The binder, a nanobody, covers a patch of helix and loop on a LuxR family transcriptional regulator, where nonpolar side chains lie among glutamates and exposed backbone.

Target sequence: MTGPSERIRVLIADDQPLVRRGVALALTPDPAFDVVAEADNGQRAVELAHQHRPHVVVMDIRMPVLDGVQATERLVRELPACRVLALSTFDMDEYVVASLRAGASGFLPKDVSPAELVAAVRTVHTGEAAVAPRLLTRLISAYVTASRRPQPPSQVPGACELTPREVEVWHLLATGLDNAEIASAMGISTSTVKNHITSIFAKLSVRDRAQAVISAYESGLVEARWANSAGWT

Starting binder: QVQLVESGGGLVRTGGSLRLSCAASGSGVFLFRVKWYRQAPGLQREWIATIISNIVTEYASSVEGRFTGSRENEETVYLYLNNLEPEDTAVYYCEVLILSSGQTYWGQGTQVTVSS

Structure prediction before any mutation:
């Protein structure tokens, strides 16, 4: 039933008690948030998410029992209305990209400020990606480059339905521009950019910006640095 | 069936300009990503530009500032070669990724010759 604006229900999953406390302390002073549960491993996080139906799970990537990547994959599959914000150590690694491919809506380093954490949770709750677009692109590009295995372009389902303007937006977002930068580059409003992005996500069957960036690499629309040396075949 | 035609090459003096064209023929063809390469005699093929749209372009350092790509429409991309030098003498090729098929296609090349 409809009441006043509902609070953002948050589950915190991290095996480090100090991190869990820090996240809770960043969110609790703001009455917009309700920390509904805390878990110290991925299996417990999945169980509590089913029980509490949070809007956002702040998920540590590396946890015992069931790691954050596996937990994210289960949550996205089993509770599609639940959004996942991944947390990682200072070092970028393959787990961050794996969690994004599993369906996380964004990621933050664990040393992020309380203000940045609050902003990221709000962003994920509204359905937008909670990762700086340039950082997202750098992470995915670094992961693709580190594989040292060139992948031929593959057909991405739905890509052929995109309009030329949508392909342009898709390329720009995949190279790391935020919506305002895309709008400025194309000479259109940010509202129009958001409409294009919504249409792109629908046509590509992706749930967020991270998936759209990954799809751009898979289709060959965007390539890792070494791929530009590919020559004649 | 898709065929790519590069055109616009020719003989030009140092400091001159040319406009190359990469045009697809075939029903329903869309040029979503165009790469330009060139191959000078005795050298390996060199990537020089990637063109997605009039605002999304990327250039090799050897040509940045002198070469400019633009998209005329979904089937035709231009590459403007300015301030040409003898070292720019090469056969120029375009490679096109067609998103509807996920396939890339190459044209037959167009000769650019820059005299001193």
């Amino acid at each position: 039933m409809t009441g006043p604006s509902e609070r953002i229900r948050v589950l915190i999953a991290d095996d480090q008690p100090l991190v869990r406390r820090g996240v809770a302390l960043a969110l609790t002073p703001d009455p917009a948030f309700d920390v509904v549960a805390e878990a110290d491993n991925g299996q417990r996080a999945v169980e509590l998410a089913h029980q509490h139906r949070p809007h956002v799970v702040v998920m540590d990537i590396r946890m015992p029992v069931l790691d954050g990547v596996q937990a994210t994959e289960r949550l996205v599959r089993e509770l599609p209305a639940c959004r996942v914000l991944a947390l990682s150590t200072f070092d970028m690694d393959e787990y961050v990209v794996a969690s994004l491919r599993a369906g996380a809506s964004g990621f933050l380093p664990k040393d992020v400020s309380p203000a940045e954490l609050v902003a990221a949770v709000r962003t994920v709750h509204t359905g937008e990606a909670a990762v700086a677009p340039r950082l997202l692109t750098r992470l995915i590009s670094a992961y693709v480059t580190a594989s040292r295995r060139p992948q031929p372009p593959s057909q991405v389902p739905g890509a052929c339905e995109l309009t030329p303007r949508e392909v342009e937006v898709w390329h720009l977002l995949a190279t790391g521009l935020d919506n305002a930068e895309i709008a400025s580059a194309m000479g259109i409003s940010t509202s129009t950019v958001k409409n294009h992005i919504t249409s792109i996500f629908a046509k590509l069957s992706v749930r967020d910006r991270a998936q759209a960036v990954i799809s751009a690499y898979e289709s060959g629309l965007v390539e890792a640095r070494w791929a530009n040396s590919a020559g004649w075949t | 069936q898709v065929q790519l035609v590069e055109s616009g090459g020719g003989l030009v003096r140092t400091g001159g300009s040319l406009r190359l064209s990469c045009a697809a023929s075939g029903s329903g063809v869309f040029l979503f990503r165009v790469k330009w390469y060139r191959q000078a005699p005795g050298l390996q093929r060199e990537w020089i530009a990637t063109i997605i749209s009039n605002i999304v372009t990327e250039y090799a350092s050897s040509v940045e500032g002198r070469f400019t790509g633009s998209r005329e429409n979904e089937e035709t991309v231009y590459l403007y070669l300015n301030n040409l030098e003898p070292e720019d003498t090469a056969v120029y090729y375009c490679e096109v990724l067609i998103l509807s098929s996920g396939q890339t296609y190459w044209g037959q090349g167009t000769q650019v010759t820059v005299s001193s």

Numbering is sequential along each chain, not by an antibody scheme; all residues named above 150 are the target's, the rest the binder's. All structures and binding effects here are computed, not measured. Each mutant is compared with the baseline, the best design so far.

## Mutant 1

Q: Is predicted binding tighter, looser or the same with p.Ser53Ala/p.Gly102Phe?

A: Looser. In CDR2, Ser53 hydrogen-bonds to target Glu168, which alanine's side chain cannot do. In CDR3, Gly102 only grazes target Pro153. The mutant cannot be placed reliably, so blaming the missing hydroxyl is conjecture.

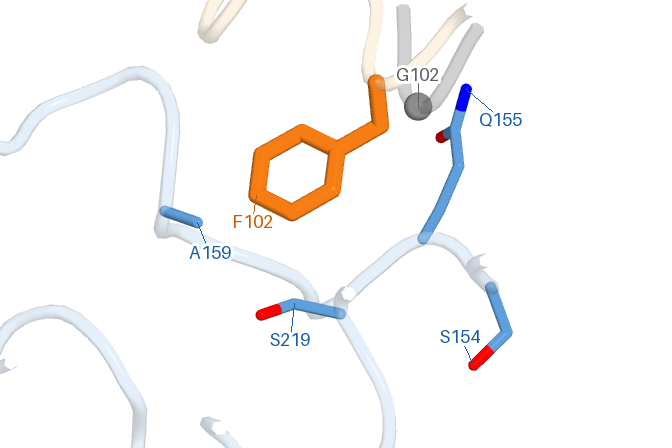
Binder p.Gly102Phe near Ser154, Gln155, Ala159 and Ser219, with the old residue gray, the new orange and the target's blue. The close-ups each come from a single predicted structure, whose polar contacts are dashed; the discussion ignores those that don't recur across predictions.

## Mutant 2

Q: What does p.Ser53Thr/p.Glu58Met do to predicted affinity?

A: Lowers it sharply. Threonine keeps a hydroxyl, but its extra methyl might crowd target Glu168. CDR2's Glu58 only brushes target Asn228 beforehand. With no dependable model of the mutant, the cause stays open.

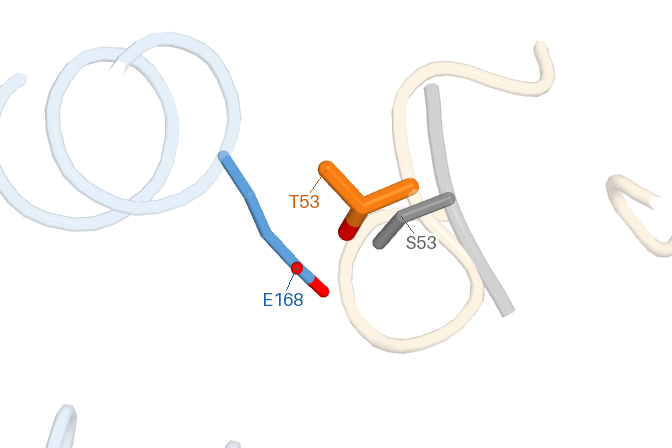
Binder p.Ser53Thr overlaid on the baseline's pose, beside target Glu168.

## Mutant 3

Q: With p.Arg33Lys/p.Leu99Gln, would predicted binding suffer?

A: No, it would improve, and this becomes the baseline. In CDR1, lysine keeps arginine's salt bridge to target Glu223 and hydrogen bond to the Gly220 backbone. CDR3's residue 99 moves from target Val167 to Ala159. The binder shifts: Phe30 meets Val167, Glu58 pairs with target Arg225, and Ile55 leaves Ala185. This reseating may explain the gain.

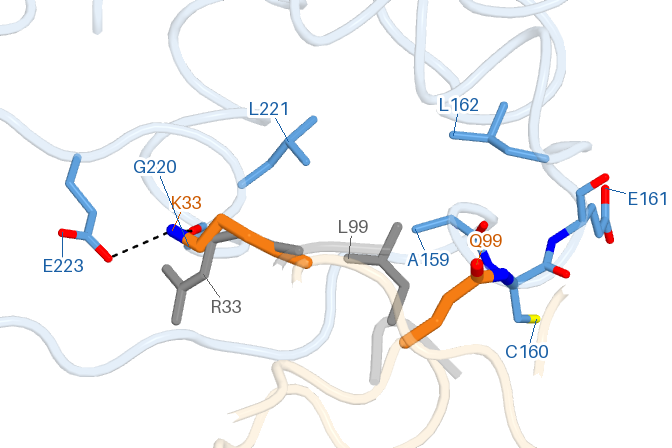
Binder p.Arg33Lys/p.Leu99Gln with target Ala159, Leu162, Gly220 and Glu223.

## Mutant 4

Q: What is the verdict on p.Ile55Glu/p.Leu97Val: tighter, looser or unchanged?

A: Much looser, by prediction. Baseline Ile55 rests against target Glu168 and Met186, and Leu97 against Pro153 and Gly220. Glutamate may repel Glu168 and valine may fall short, though the mutant's placement is uncertain.

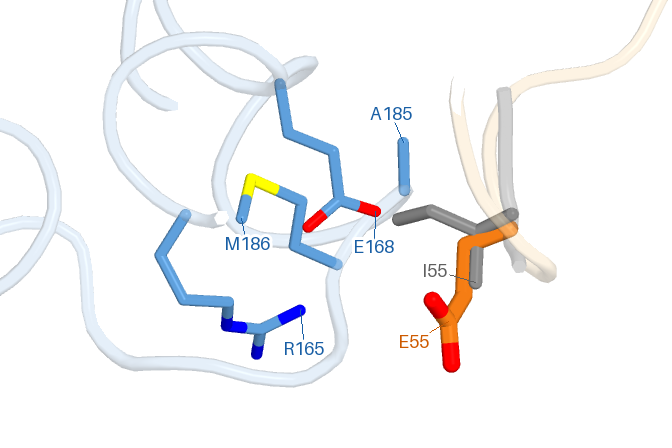
Binder p.Ile55Glu among target Arg165, Glu168, Ala185 and Met186.

## Mutant 5

Q: How does p.Lys33Asn/p.Ile52Leu affect computed affinity?

A: It falls steeply. Short, neutral asparagine cannot replace Lys33's salt bridge to target Glu223, and leucine reshapes a side chain lying against His171. Either could matter; no trustworthy structure emerges.

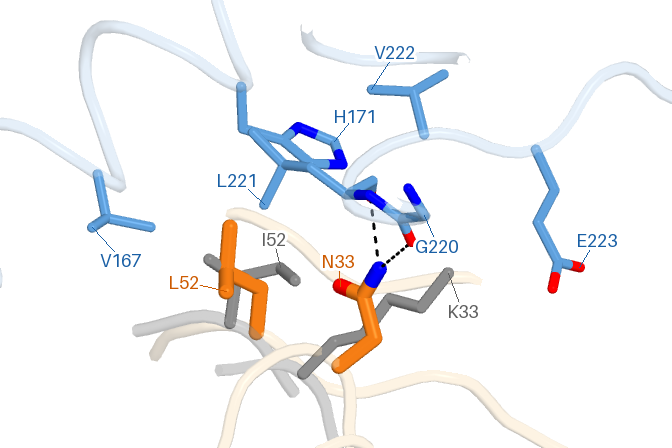
Binder p.Lys33Asn/p.Ile52Leu with target His171, Gly220 and Glu223.

## Mutant 6

Q: Would modelled binding suffer under p.Ser53Gly/p.Glu58Gly?

A: Yes, badly. The glycines give up the hydrogen bond to target Glu168 and the salt bridge to Arg225. Binder Val56 leaves His171 and Leu172, while Thr57 meets His171. Added flexibility may also unsettle CDR2.

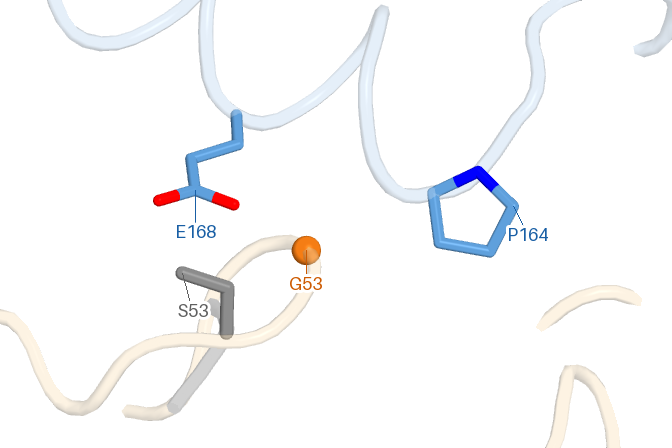
Binder p.Ser53Gly beside target Pro164 and Glu168.

## Mutant 7

Q: Does p.Ile52Met/p.Glu58Gln tighten, loosen or preserve predicted binding?

A: Loosens it greatly. Flexible methionine replaces the branched isoleucine against target His171, and glutamine removes the charge that pairs with Arg225. The new contacts are too uncertain to explain the drop.

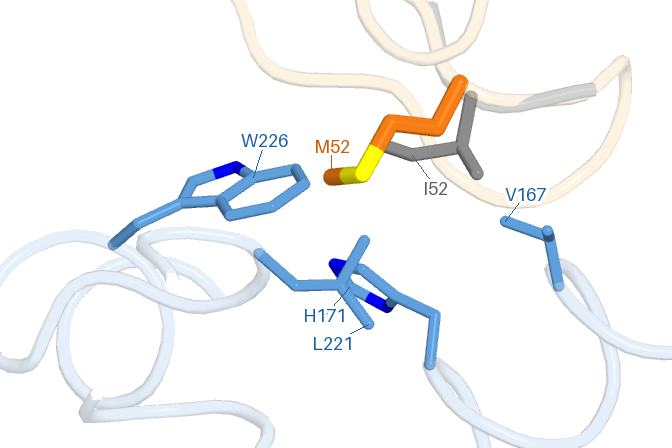
Binder p.Ile52Met among target Val167, His171, Leu221 and Trp226.

## Mutant 8

Q: What does p.Phe32Leu/p.Ile55Asp do to expected affinity?

A: Lowers it. CDR1's Phe32 touches target Ala159, Val167 and Trp170; leucine touches Val167 and Leu221. Asp55 trades isoleucine's packing for a negative charge beside Glu168, a plausible penalty. Binder Gln99 gains a hydrogen bond to the Leu162 backbone, but Glu58 loses its salt bridge.

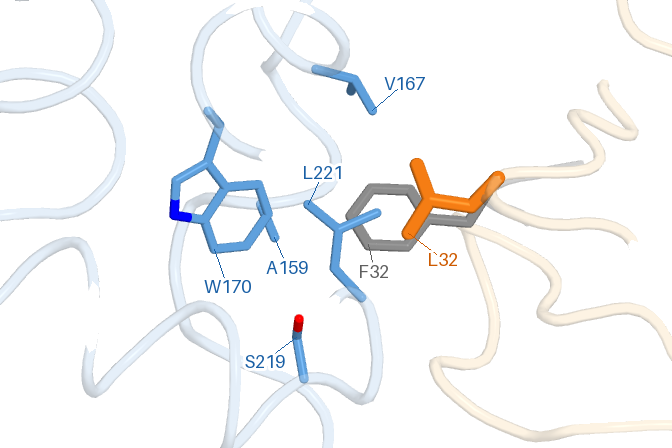
Binder p.Phe32Leu with target Ala159, Val167, Trp170 and Leu221.

## Mutant 9

Q: If p.Glu58Arg/p.Gly102Leu were made, would predicted binding suffer?

A: No, it would improve, and both substitutions carry forward. Where glycine only skims the target, Leu102 settles against Val156, Ala159 and Ser219, perhaps outweighing the lost Arg225 salt bridge; Arg58 has no stable partner. Binder Gln99 swaps Ala159 packing for a hydrogen bond to the Leu162 backbone, Leu97 leaves Pro153, and Ser100 releases Gln155.

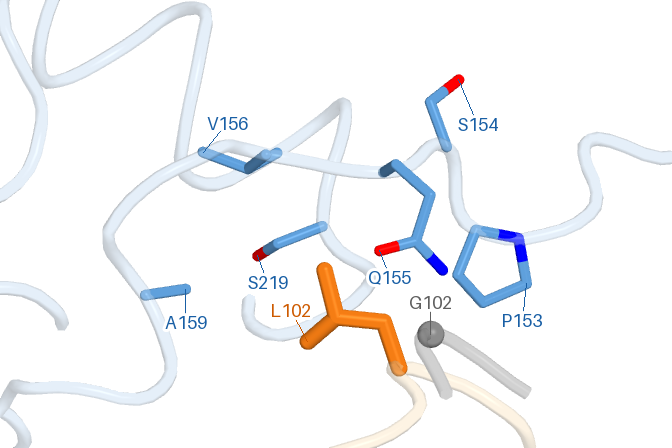
Binder p.Gly102Leu with target Pro153, Val156, Ala159 and Ser219.

## Mutant 10

Q: Tighter, looser or the same: what is predicted for p.Phe32Leu/p.Val56Ile?

A: Tighter, giving a new baseline. Ile56 keeps valine's contacts with target His171 and Leu172 and adds Glu168. Leu32 keeps Val167 but drops Ala159 and Trp170, while binder Ile52 gains Leu221. Fuller CDR2 packing may help, though neither substitution is tested alone.

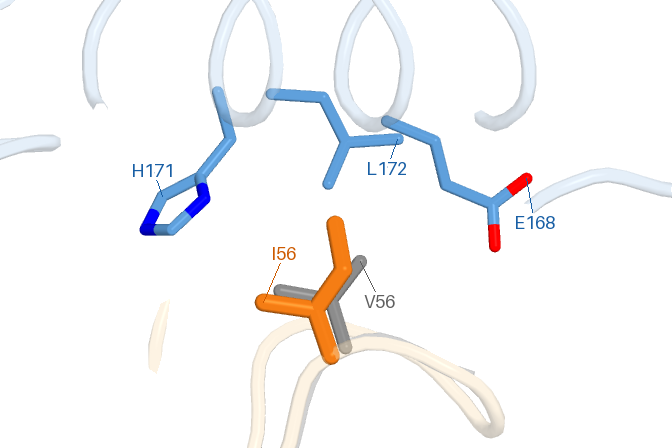
Binder p.Val56Ile beside target Glu168, His171 and Leu172.

## Mutant 11

Q: What happens to computed affinity with p.Ile56Val/p.Leu102Phe?

A: It drops. Val56 loses target Glu168 and gains Trp232; Phe102 exchanges Ser154 and Val156 for Gln155 and Trp170. Binder Arg58 reaches Ala230, but Ile52 leaves Leu221 and Leu97 leaves Gly220, suggesting a poorer overall fit.

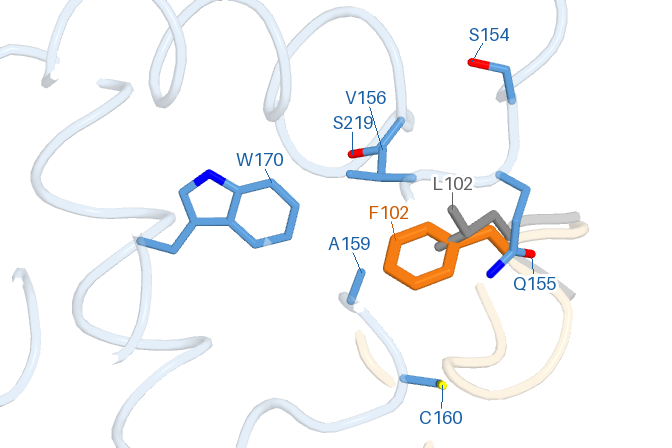
Binder p.Leu102Phe with target Gln155, Ala159, Trp170 and Ser219.

## Mutant 12

Q: Would p.Phe30Leu/p.Gln99Phe harm predicted binding?

A: Yes, severely. Baseline Gln99 hydrogen-bonds to the backbone of target Ala159, Cys160 and Leu162, which a phenyl ring cannot do. Leucine may also cover Pro164 and Val167 less well than Phe30. Both are inferences, since the mutant has no reliable pose.

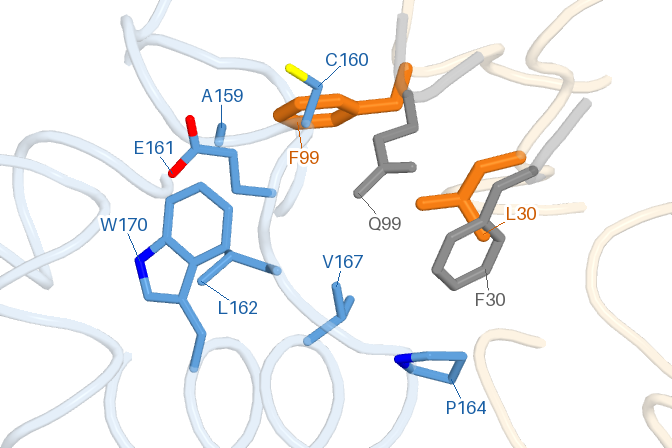
Binder p.Phe30Leu/p.Gln99Phe with target Ala159, Cys160, Leu162, Pro164 and Val167.

## Mutant 13

Q: Is modelled binding tighter, looser or unchanged with p.Leu32Phe/p.Leu97Tyr?

A: Far looser. Phe32 keeps target Val167 and adds Leu221, while Tyr97 sits on Pro153 instead of Gly220. Binder Gln99 abandons Ala159 and Cys160 for the Ser154 backbone, and Ile56 and Arg58 meet Trp226. The larger rings may displace CDR3.

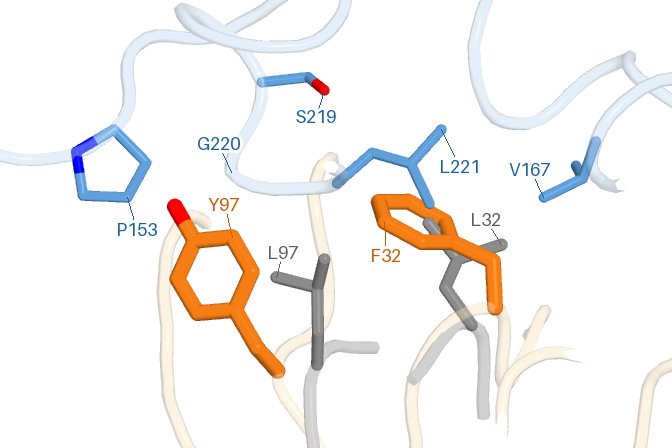
Binder p.Leu32Phe/p.Leu97Tyr with target Pro153, Val167, Gly220 and Leu221.

## Mutant 14

Q: What does p.Lys35Leu/p.Leu102Phe do to predicted affinity?

A: Lowers it. Leu35 forfeits a CDR1 salt bridge to target Glu223. Phe102 gains Trp170 but loses Ser154 and Val156. As in mutant 11, Ile52 leaves Leu221 and Leu97 leaves Gly220, hinting that the ring disturbs packing elsewhere.

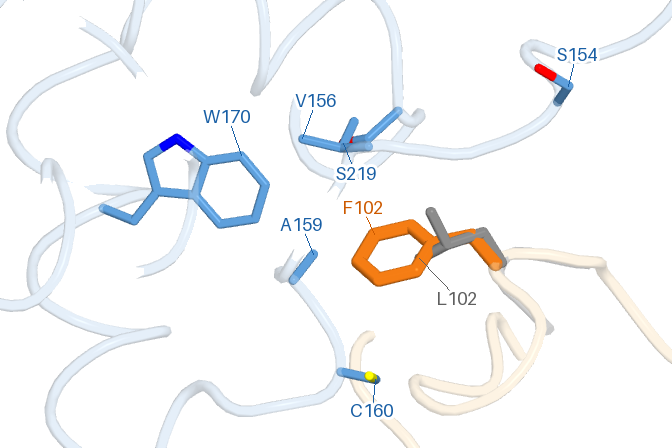
Binder p.Leu102Phe with target Val156, Ala159, Trp170 and Ser219.

## Mutant 15

Q: With p.Leu97His/p.Leu102Val, would computed binding suffer?

A: Yes, greatly. More polar histidine replaces the leucine on target Gly220, and valine shortens the side chain spanning Ser154, Val156, Ala159 and Ser219. Lost packing is plausible, but the mutant's arrangement is unresolved.

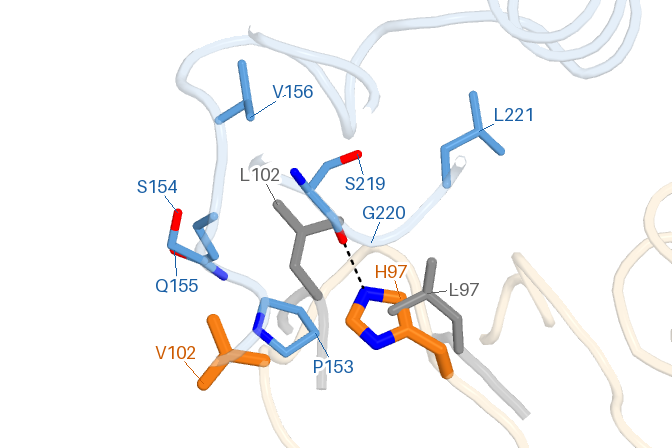
Binder p.Leu97His/p.Leu102Val with target Ser154, Val156, Ser219 and Gly220.

## What the predictions favor

The best design is mutant 10, carrying p.Phe32Leu/p.Arg33Lys/p.Val56Ile/p.Glu58Arg/p.Leu99Gln/p.Gly102Leu. Its predicted binding is far better than the starting binder's, and its interface is modelled with moderate confidence.

Final binder: QVQLVESGGGLVRTGGSLRLSCAASGSGVFLLKVKWYRQAPGLQREWIATIISNIITRYASSVEGRFTGSRENEETVYLYLNNLEPEDTAVYYCEVLIQSSLQTYWGQGTQVTVSS

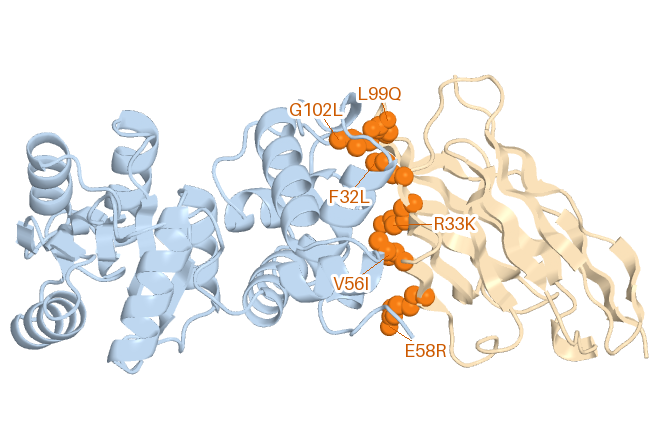
The final complex, target pale blue and binder pale orange, with side chains that differ from the start as orange spheres.

Because substitutions come in pairs, preferences at single positions are inferences. In CDR1, the predictions favor positive charges at 33 and 35 facing target Glu223, with nonpolar Phe30 and Leu32 over Val167. In CDR2, they favor a small hydrogen-bonding serine at 53 for Glu168, and isoleucines at 52, 55 and 56 across Glu168, His171, Leu172, Met186 and Leu221. The salt bridge from 58 appears dispensable. In CDR3, they favor glutamine at 99 to engage exposed target backbone, and leucines at 97 and 102 for packing.

They argue against acids at 55, removing the charge at 33 or 35, replacing Ile52 or Ser53, and aromatic rings at 97, 99 or 102.